# A nanobody interface with a Zoogloeaceae DUF2195 protein

A methionine in a loop of the target, a DUF2195 family protein from Zoogloeaceae, lay beneath hydrophobic side chains from CDR3 of the starting nanobody. The surrounding site took in the rest of that loop, a nearby strand and further loops. All structures were generated by modelling and all binding effects were predicted from them, so nothing was measured.

Target sequence: MLGAVFLSTACAAVDGPVMPLPAMDNRLADCVDLVPRSLRVEHGSLWLDADATVIQPIGACGCVSAMAGYHSLVLQGGRQILLHRGEVNLKSGGLKAFDLGAVGADGDARTLRLMCAGPR

Starting binder sequence: DVQLVESGGGLVQPGGSLRLSCAASGDISGIVLTGWYRQAPGKQRELVATIDIDGYLNYADSVKGRFTISRDNAKNTVYLQMNSLRPEDTAVYYCNALQPYGPIIFLFYWGQGTLVTVSS

Computed backbone of the complex, before any changes:
Amino acid sequence: MLGAVFLSTACAAVDGPVMPLPAMDNRLADCVDLVPRSLRVEHGSLWLDADATVIQPIGACGCVSAMAGYHSLVLQGGRQILLHRGEVNLKSGGLKAFDLGAVGADGDARTLRLMCAGPR
Amino acid sequence: DVQLVESGGGLVQPGGSLRLSCAASGDISGIVLTGWYRQAPGKQRELVATIDIDGYLNYADSVKGRFTISRDNAKNTVYLQMNSLRPEDTAVYYCNALQPYGPIIFLFYWGQGTLVTVSS
Repeated sequence: MLGAVFLSTACAAVDGPVMPLPAMDNRLADCVDLVPRSLRVEHGSLWLDADATVIQPIGACGCVSAMAGYHSLVLQGGRQILLHRGEVNLKSGGLKAFDLGAVGADGDARTLRLMCAGPR
Repeated sequence: DVQLVESGGGLVQPGGSLRLSCAASGDISGIVLTGWYRQAPGKQRELVATIDIDGYLNYADSVKGRFTISRDNAKNTVYLQMNSLRPEDTAVYYCNALQPYGPIIFLFYWGQGTLVTVSS
């Protein structure tokens, strides 16, 4: 019984956790593929830049236009909280920017949900 | 590596003021966001205020109009001026910084915390 359980934790040279990447909840995956490219902070918001590949027009996924909607969600205390919602033009592919809302500090799990635009 | 050192906490009467300081040292180039968080006993840590690289400010609703975040780039120091203090402001206050590490990886850095007690 050597009690070596703590030896690996004493060498942590990293000063705190890495910010987790947003989970991608792509409800339009049959029409559009999203690949994250970069994260940046701008005006106090976290932004995701992602490459969109249009497999087929999102009308084939039930949307009424080429505008898709997105939600930025954060998991806090076991509850998903909407931080921001926006729209993105998916008529063509390319680099798209998503406003994920205010930067959370504690590595709270984030989700970017992509869906058809429009109110319900 | 980045080091953050908080100072300025203490005991203060309701209605009083304190100024917290967060001095940054080490490899501080590229920090994109610095802020203050607080944690009261038995509560989750909460955002108080942030300042980004462009000088954009964000405040929690509970402190708007009472607290002011500012930055002195010559001293690599971020300040939190806390006025009109209330007993519910009692907490350990932490400084935090966010630094890019590659295109989609960000690192957090945390200070040790400074205790603020507001009591008669």

Residues were numbered sequentially along each chain, without an antibody numbering scheme. Each step was made on the best design up to that point, called the parent sequence, and was compared with it.

## CDR1 at the target strand

Once V32L was introduced, the predicted interaction between binder and target weakened sharply. V32 in CDR1 had rested against V41 on the target strand. With leucine, the binder could not be placed reliably, so no new contacts could be read. The longer side chain may not have fitted a space suited to a compact valine. V32 was kept.

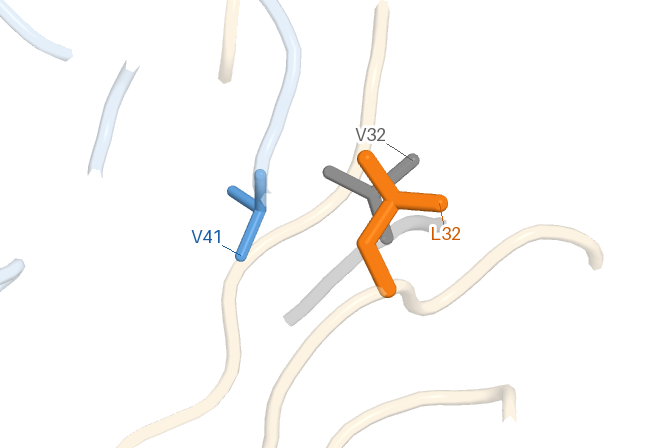
V32L is shown beside target V41, with the old side chain in gray, the new one in orange and the target in blue. Each close-up shows one of several predicted models, with close polar atoms joined by dashes; the text counts only contacts that most of the models share.

## CDR3 along the methionine loop and the strand

The F108W variant showed essentially unchanged predicted binding to the target. F108 in CDR3 had contacted target P17, V18, M19, A105 and G107. The tryptophan lay against target M19 and V103 and formed a main-chain hydrogen bond with P17, while binder Y37 reached target G104. The larger ring appeared to trade one set of contacts for another of similar value, and the change was not adopted at this step.

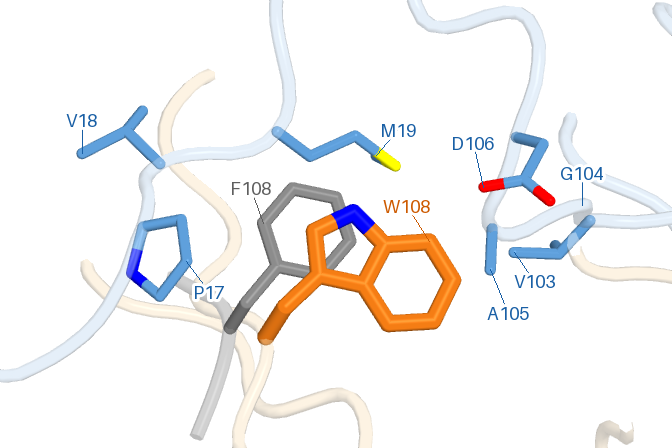
F108W is shown with target P17 to M19 and V103 to D106.

Following F106L, the complex showed improved binding in the model. F106 in CDR3 had spanned target M19, L39, R40 and V41. Leucine kept the main-chain hydrogen bond to M19 and the packing against M19 and L39, but gave up R40 and V41. Elsewhere, binder Y37, L98 and I105 gained contact with target G104, V103 and V18, respectively, and binder F108 lost target G107. The smaller hydrophobic side chain may have let the neighbouring surfaces settle together more closely. F106L entered the parent sequence.

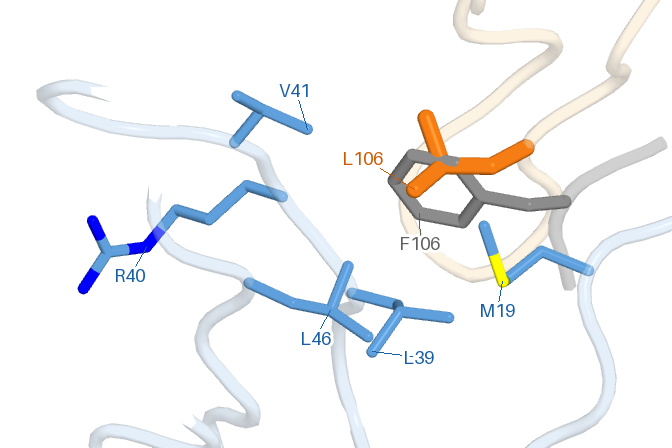
F106L is shown with target M19, L39, R40, V41 and L46.

Once I104L was made, the computed interaction strengthened. Both side chains at this CDR3 position touched target L21, P36, R37 and S38, so the direct contacts did not explain the gain. Binder P103 newly met target S38 and binder L107 met target V14, although binder D1 came near the like charge of target D15. Moving the side-chain branch away from the backbone may have eased the fit of the loop. The change was carried forward.

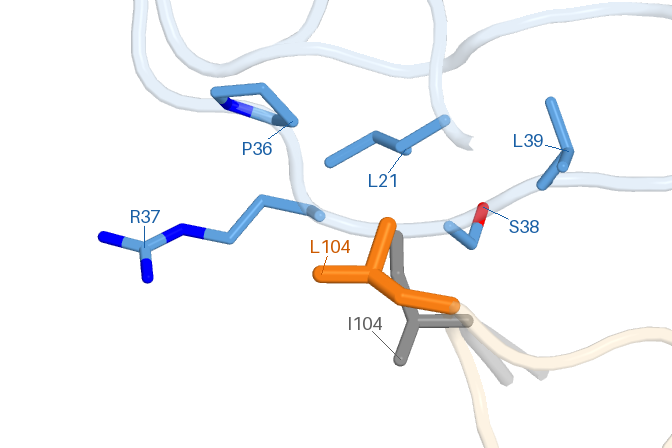
I104L is shown with target L21 and P36 to L39.

The P103W variant showed reduced predicted binding. Like the proline, the tryptophan lay against target S38 and made a main-chain hydrogen bond with target L39, but binder L107 lost its contact with target V14. The added bulk found no new partner, and the rigid proline ring may have helped to hold CDR3 in shape. P103 was retained.

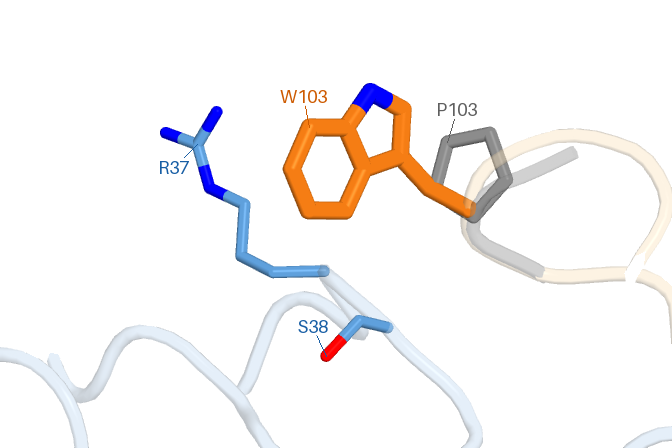
P103W is shown with target R37 and S38.

Following F108W, now made on a parent sequence carrying I104L/F106L, the complex showed improved predicted binding. Here F108 already had the main-chain hydrogen bond to target P17 and touched P17, M19 and D106. Tryptophan preserved all of these and added target V103. Binder L98 moved from target V103 to M19, binder L107 gained target V18, and binder L33 lost target V41. The close approach of binder D1 to target D15 was also absent in this comparison.

The indole thus extended the existing contacts, where earlier it had exchanged them. Its value probably depended on how the neighbouring leucines had seated the loop. F108W joined the parent sequence.

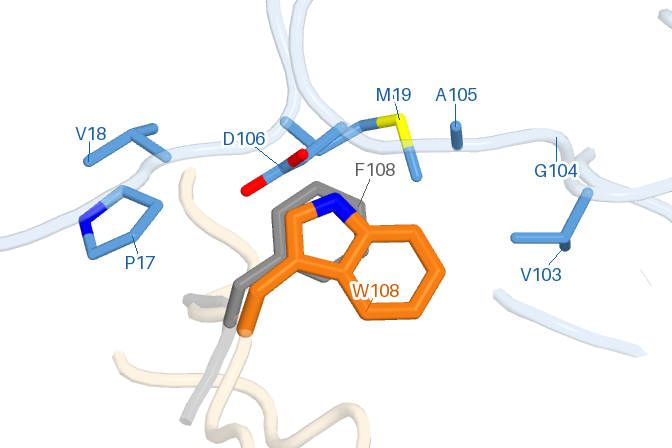
F108W is shown in the I104L/F106L background with target P17 to M19 and V103 to D106.

Once Y101L was introduced, the modelled interaction persisted almost unaltered. Y101 in CDR3 had touched V14 in a target loop, whereas leucine had no lasting partner. The tyrosine contact therefore seemed to contribute little, and the parent sequence stayed as it was.

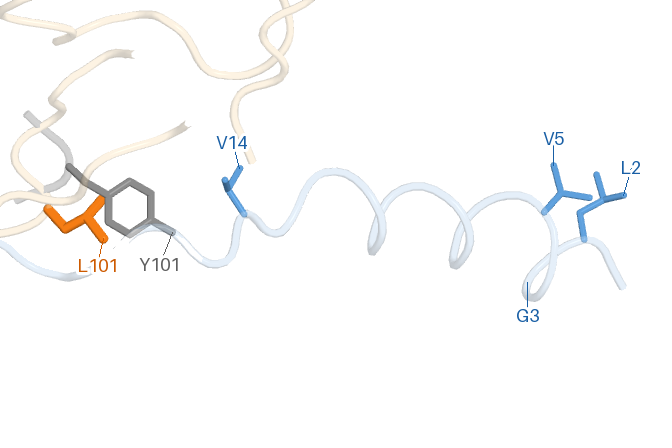
Y101L is shown with target L2, G3, V5 and V14.

The P100Q/Y101L variant showed improved predicted binding. Binder P100 had made no consistent contact, but glutamine formed a hydrogen bond to the backbone of target L39. L101 again gave up target V14. Binder Y37 left target G104 and moved its hydrogen bond to the backbone of A105, while binder L104 and W108 gained target L39 and G104, respectively.

Because Y101L alone had been neutral, the gain pointed to Q100, whose amide can pair with exposed backbone groups on a strand. P100Q was not tried alone, however, so a dependence on L101 remained possible. Both changes were carried forward.

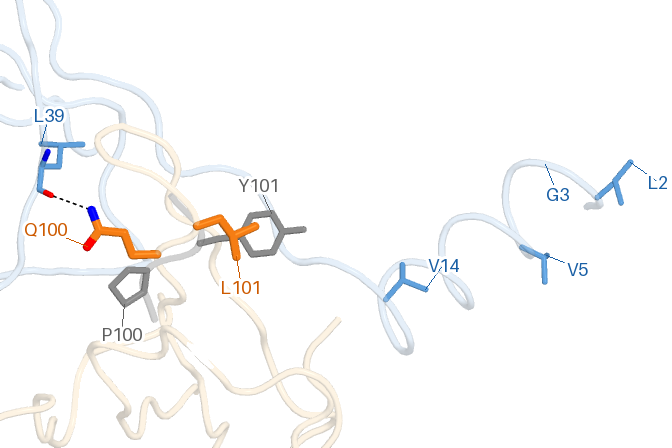
P100Q/Y101L is shown with target L2, G3, V5, V14 and L39.

## CDR2 and the base of CDR3

Following Y56P, the complex showed impaired binding in the model. Both residues at this CDR2 position touched target H43, and binder D52 gained packing against the same histidine. Farther away, target A105 lost its hydrogen bond from binder Y37 and its contact with binder W108. Proline restricts the backbone and lacks an amide hydrogen, so it may have distorted CDR2 and altered how the binder sat. The change was discarded.

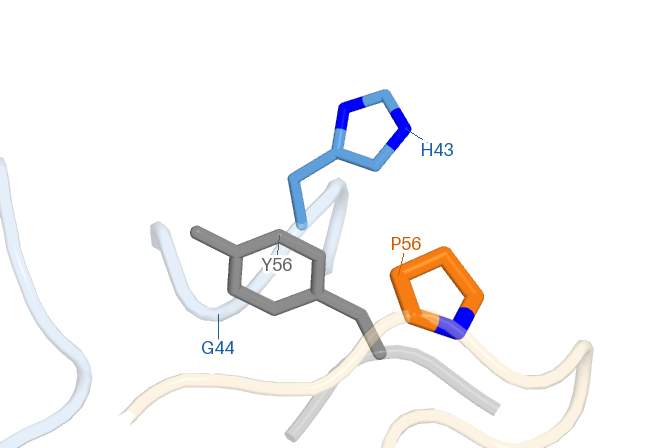
Y56P is shown with target H43 and G44.

Once L98G was introduced, the predicted interaction weakened greatly. L98, at the base of CDR3, had pressed against target M19, and glycine made no stable contact. The binder shifted on the target: its L104 lost target L21 and L39, and its Y37 hydrogen-bonded to the backbone of target V103 instead of A105. New contacts from binder L33 to target V41 and from binder Y109 to target P17 did not compensate. Removing the side chain probably left a gap beside the methionine, and L98 was kept.

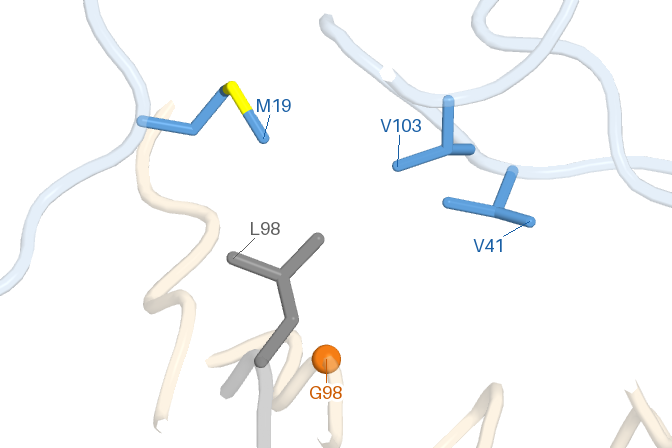
L98G is shown with target M19, V41 and V103.

## Binder positions near target V14 to V18, H43 and G44

The I105E variant showed about the same predicted binding as the parent sequence. Neither isoleucine nor glutamate at this CDR3 position held a persistent contact with the target, which probably explained why a charge was tolerated. The change was not kept.

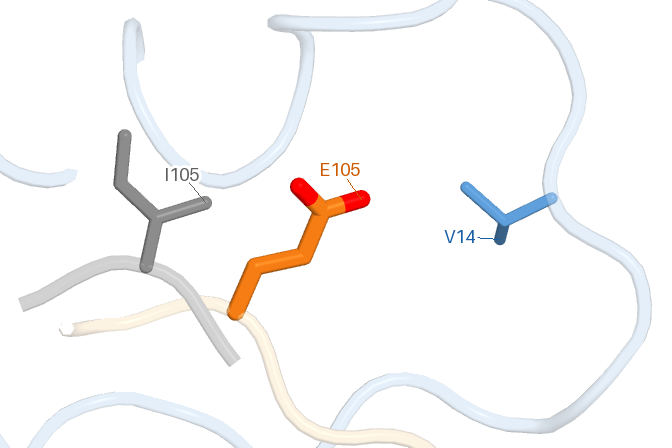
I105E is shown with target V14.

Following N58T, computed binding was essentially unchanged. N58 in CDR2 had no regular partner, and threonine only grazed target G44, while binder D52 lost its hydrogen bond to the G44 backbone. These contacts appeared to carry little weight, and N58 remained.

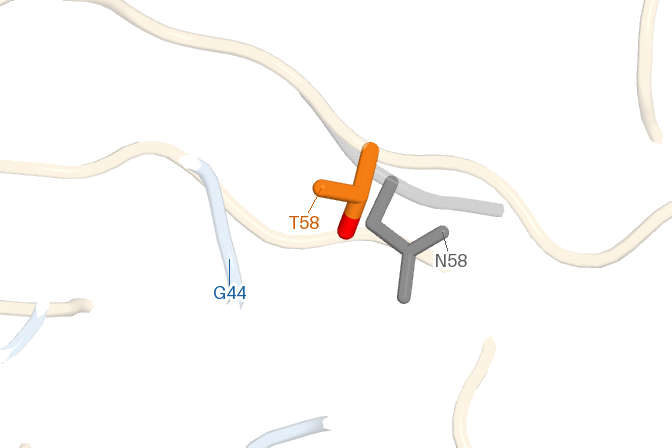
N58T is shown with target G44.

Once I105E/L107K was introduced, the predicted interaction stayed at about the same strength. E105 again had no lasting contact. K107 kept the leucine's contact with target V18, and it also lay against target D15 and formed a salt bridge with it. Binder W108 gained target G16, but the hydrogen bonds from binder Y37 to target A105 and from binder D52 to target G44 were lost. These losses, or the cost of drawing charged groups out of water, may have offset the salt bridge. Neither change was adopted.

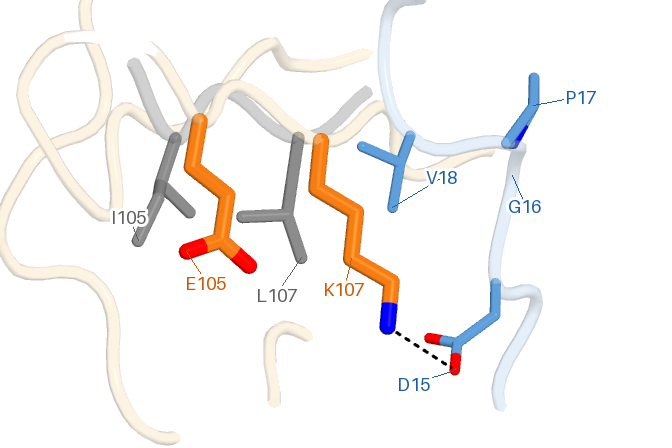
I105E/L107K is shown with target D15, G16, P17 and V18.

The L107Y variant showed no clear difference in modelled binding. Tyrosine maintained the contact with target V18 and added P17. Leucine, lysine and tyrosine all offered a nonpolar surface to V18, which may have been all that this binder position needed. L107 stayed in the parent sequence.

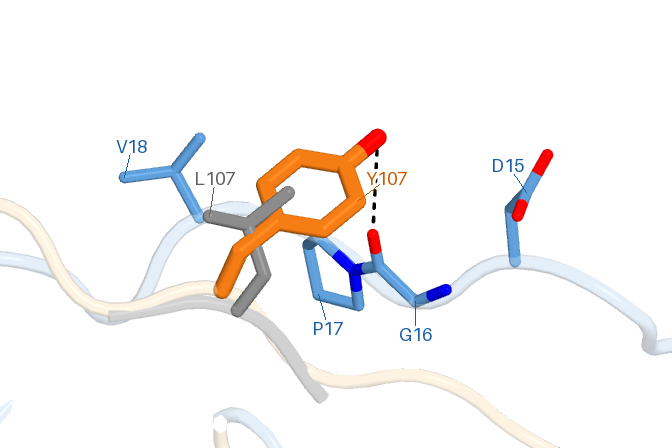
L107Y is shown with target D15, G16, P17 and V18.

Following Y56H, the complex showed roughly unchanged predicted binding. Histidine kept the contact with target H43 and also reached G44. Unlike proline, it supplied a flat ring on an ordinary backbone, a plausible reason why it could stand in for tyrosine. The change was not carried forward.

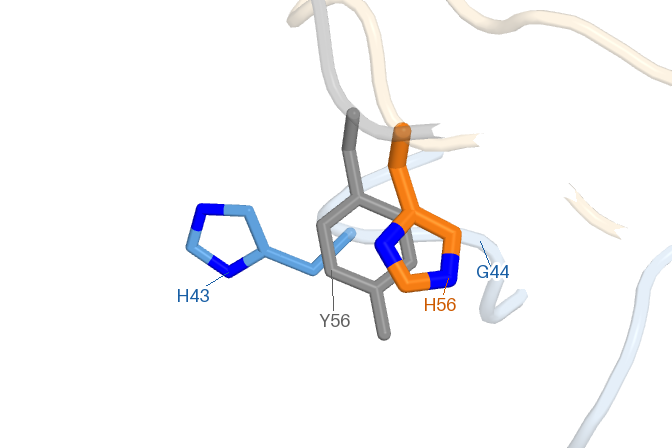
Y56H is shown with target H43 and G44.

## The CDR3 base beside target M19

Once L98S was introduced, the computed interaction became far weaker. Where leucine had been seated against target M19, serine only brushed M19, V41 and V103. Binder L104 lost target L21, and binder D52 lost its hydrogen bond to target G44. As with glycine, binder Y37 moved its hydrogen bond from target A105 to V103, and binder L33 gained target V41. The two results together suggested that this position needed hydrophobic bulk, which a small polar side chain could not supply. The change was rejected.

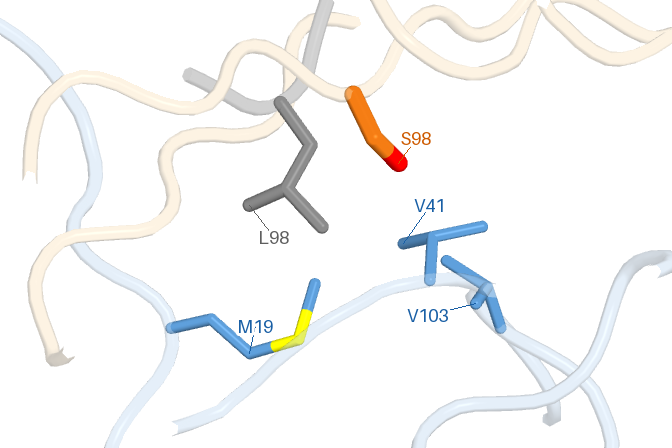
L98S is shown with target M19, V41 and V103.

## The whole interface

The best design carried P100Q/Y101L/I104L/F106L/F108W. It was predicted to bind far better than the starting nanobody, and its interface was modelled with confidence.

Final binder sequence: DVQLVESGGGLVQPGGSLRLSCAASGDISGIVLTGWYRQAPGKQRELVATIDIDGYLNYADSVKGRFTISRDNAKNTVYLQMNSLRPEDTAVYYCNALQQLGPLILLWYWGQGTLVTVSS

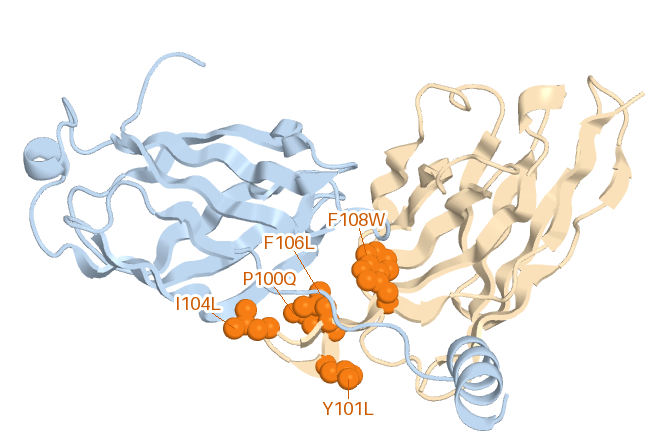
The final complex is shown with the target in pale blue, the binder in pale orange and the side chains that differ from the start as orange spheres.

The predictions favored a binder that enclosed target M19 with hydrophobic side chains of suitable size: leucine at positions 98 and 106, and tryptophan at 108 once L104 and L106 were present. Along the target strand, they favored leucine at binder position 104, proline at 103 and, alongside L101, a glutamine at 100 that reached the backbone of target L39. Main-chain hydrogen bonds from binder positions 103, 106 and 108 accompanied this packing. On the flanks, a compact valine suited binder position 32, and either tyrosine or histidine suited 56.

The changes to avoid, according to the predictions, were glycine or serine at binder position 98, leucine at 32, tryptophan at 103 and proline at 56. Binder positions 58, 101, 105 and 107 tolerated the substitutions tried, but new contacts from that group, even a salt bridge to target D15, brought no clear predicted gain.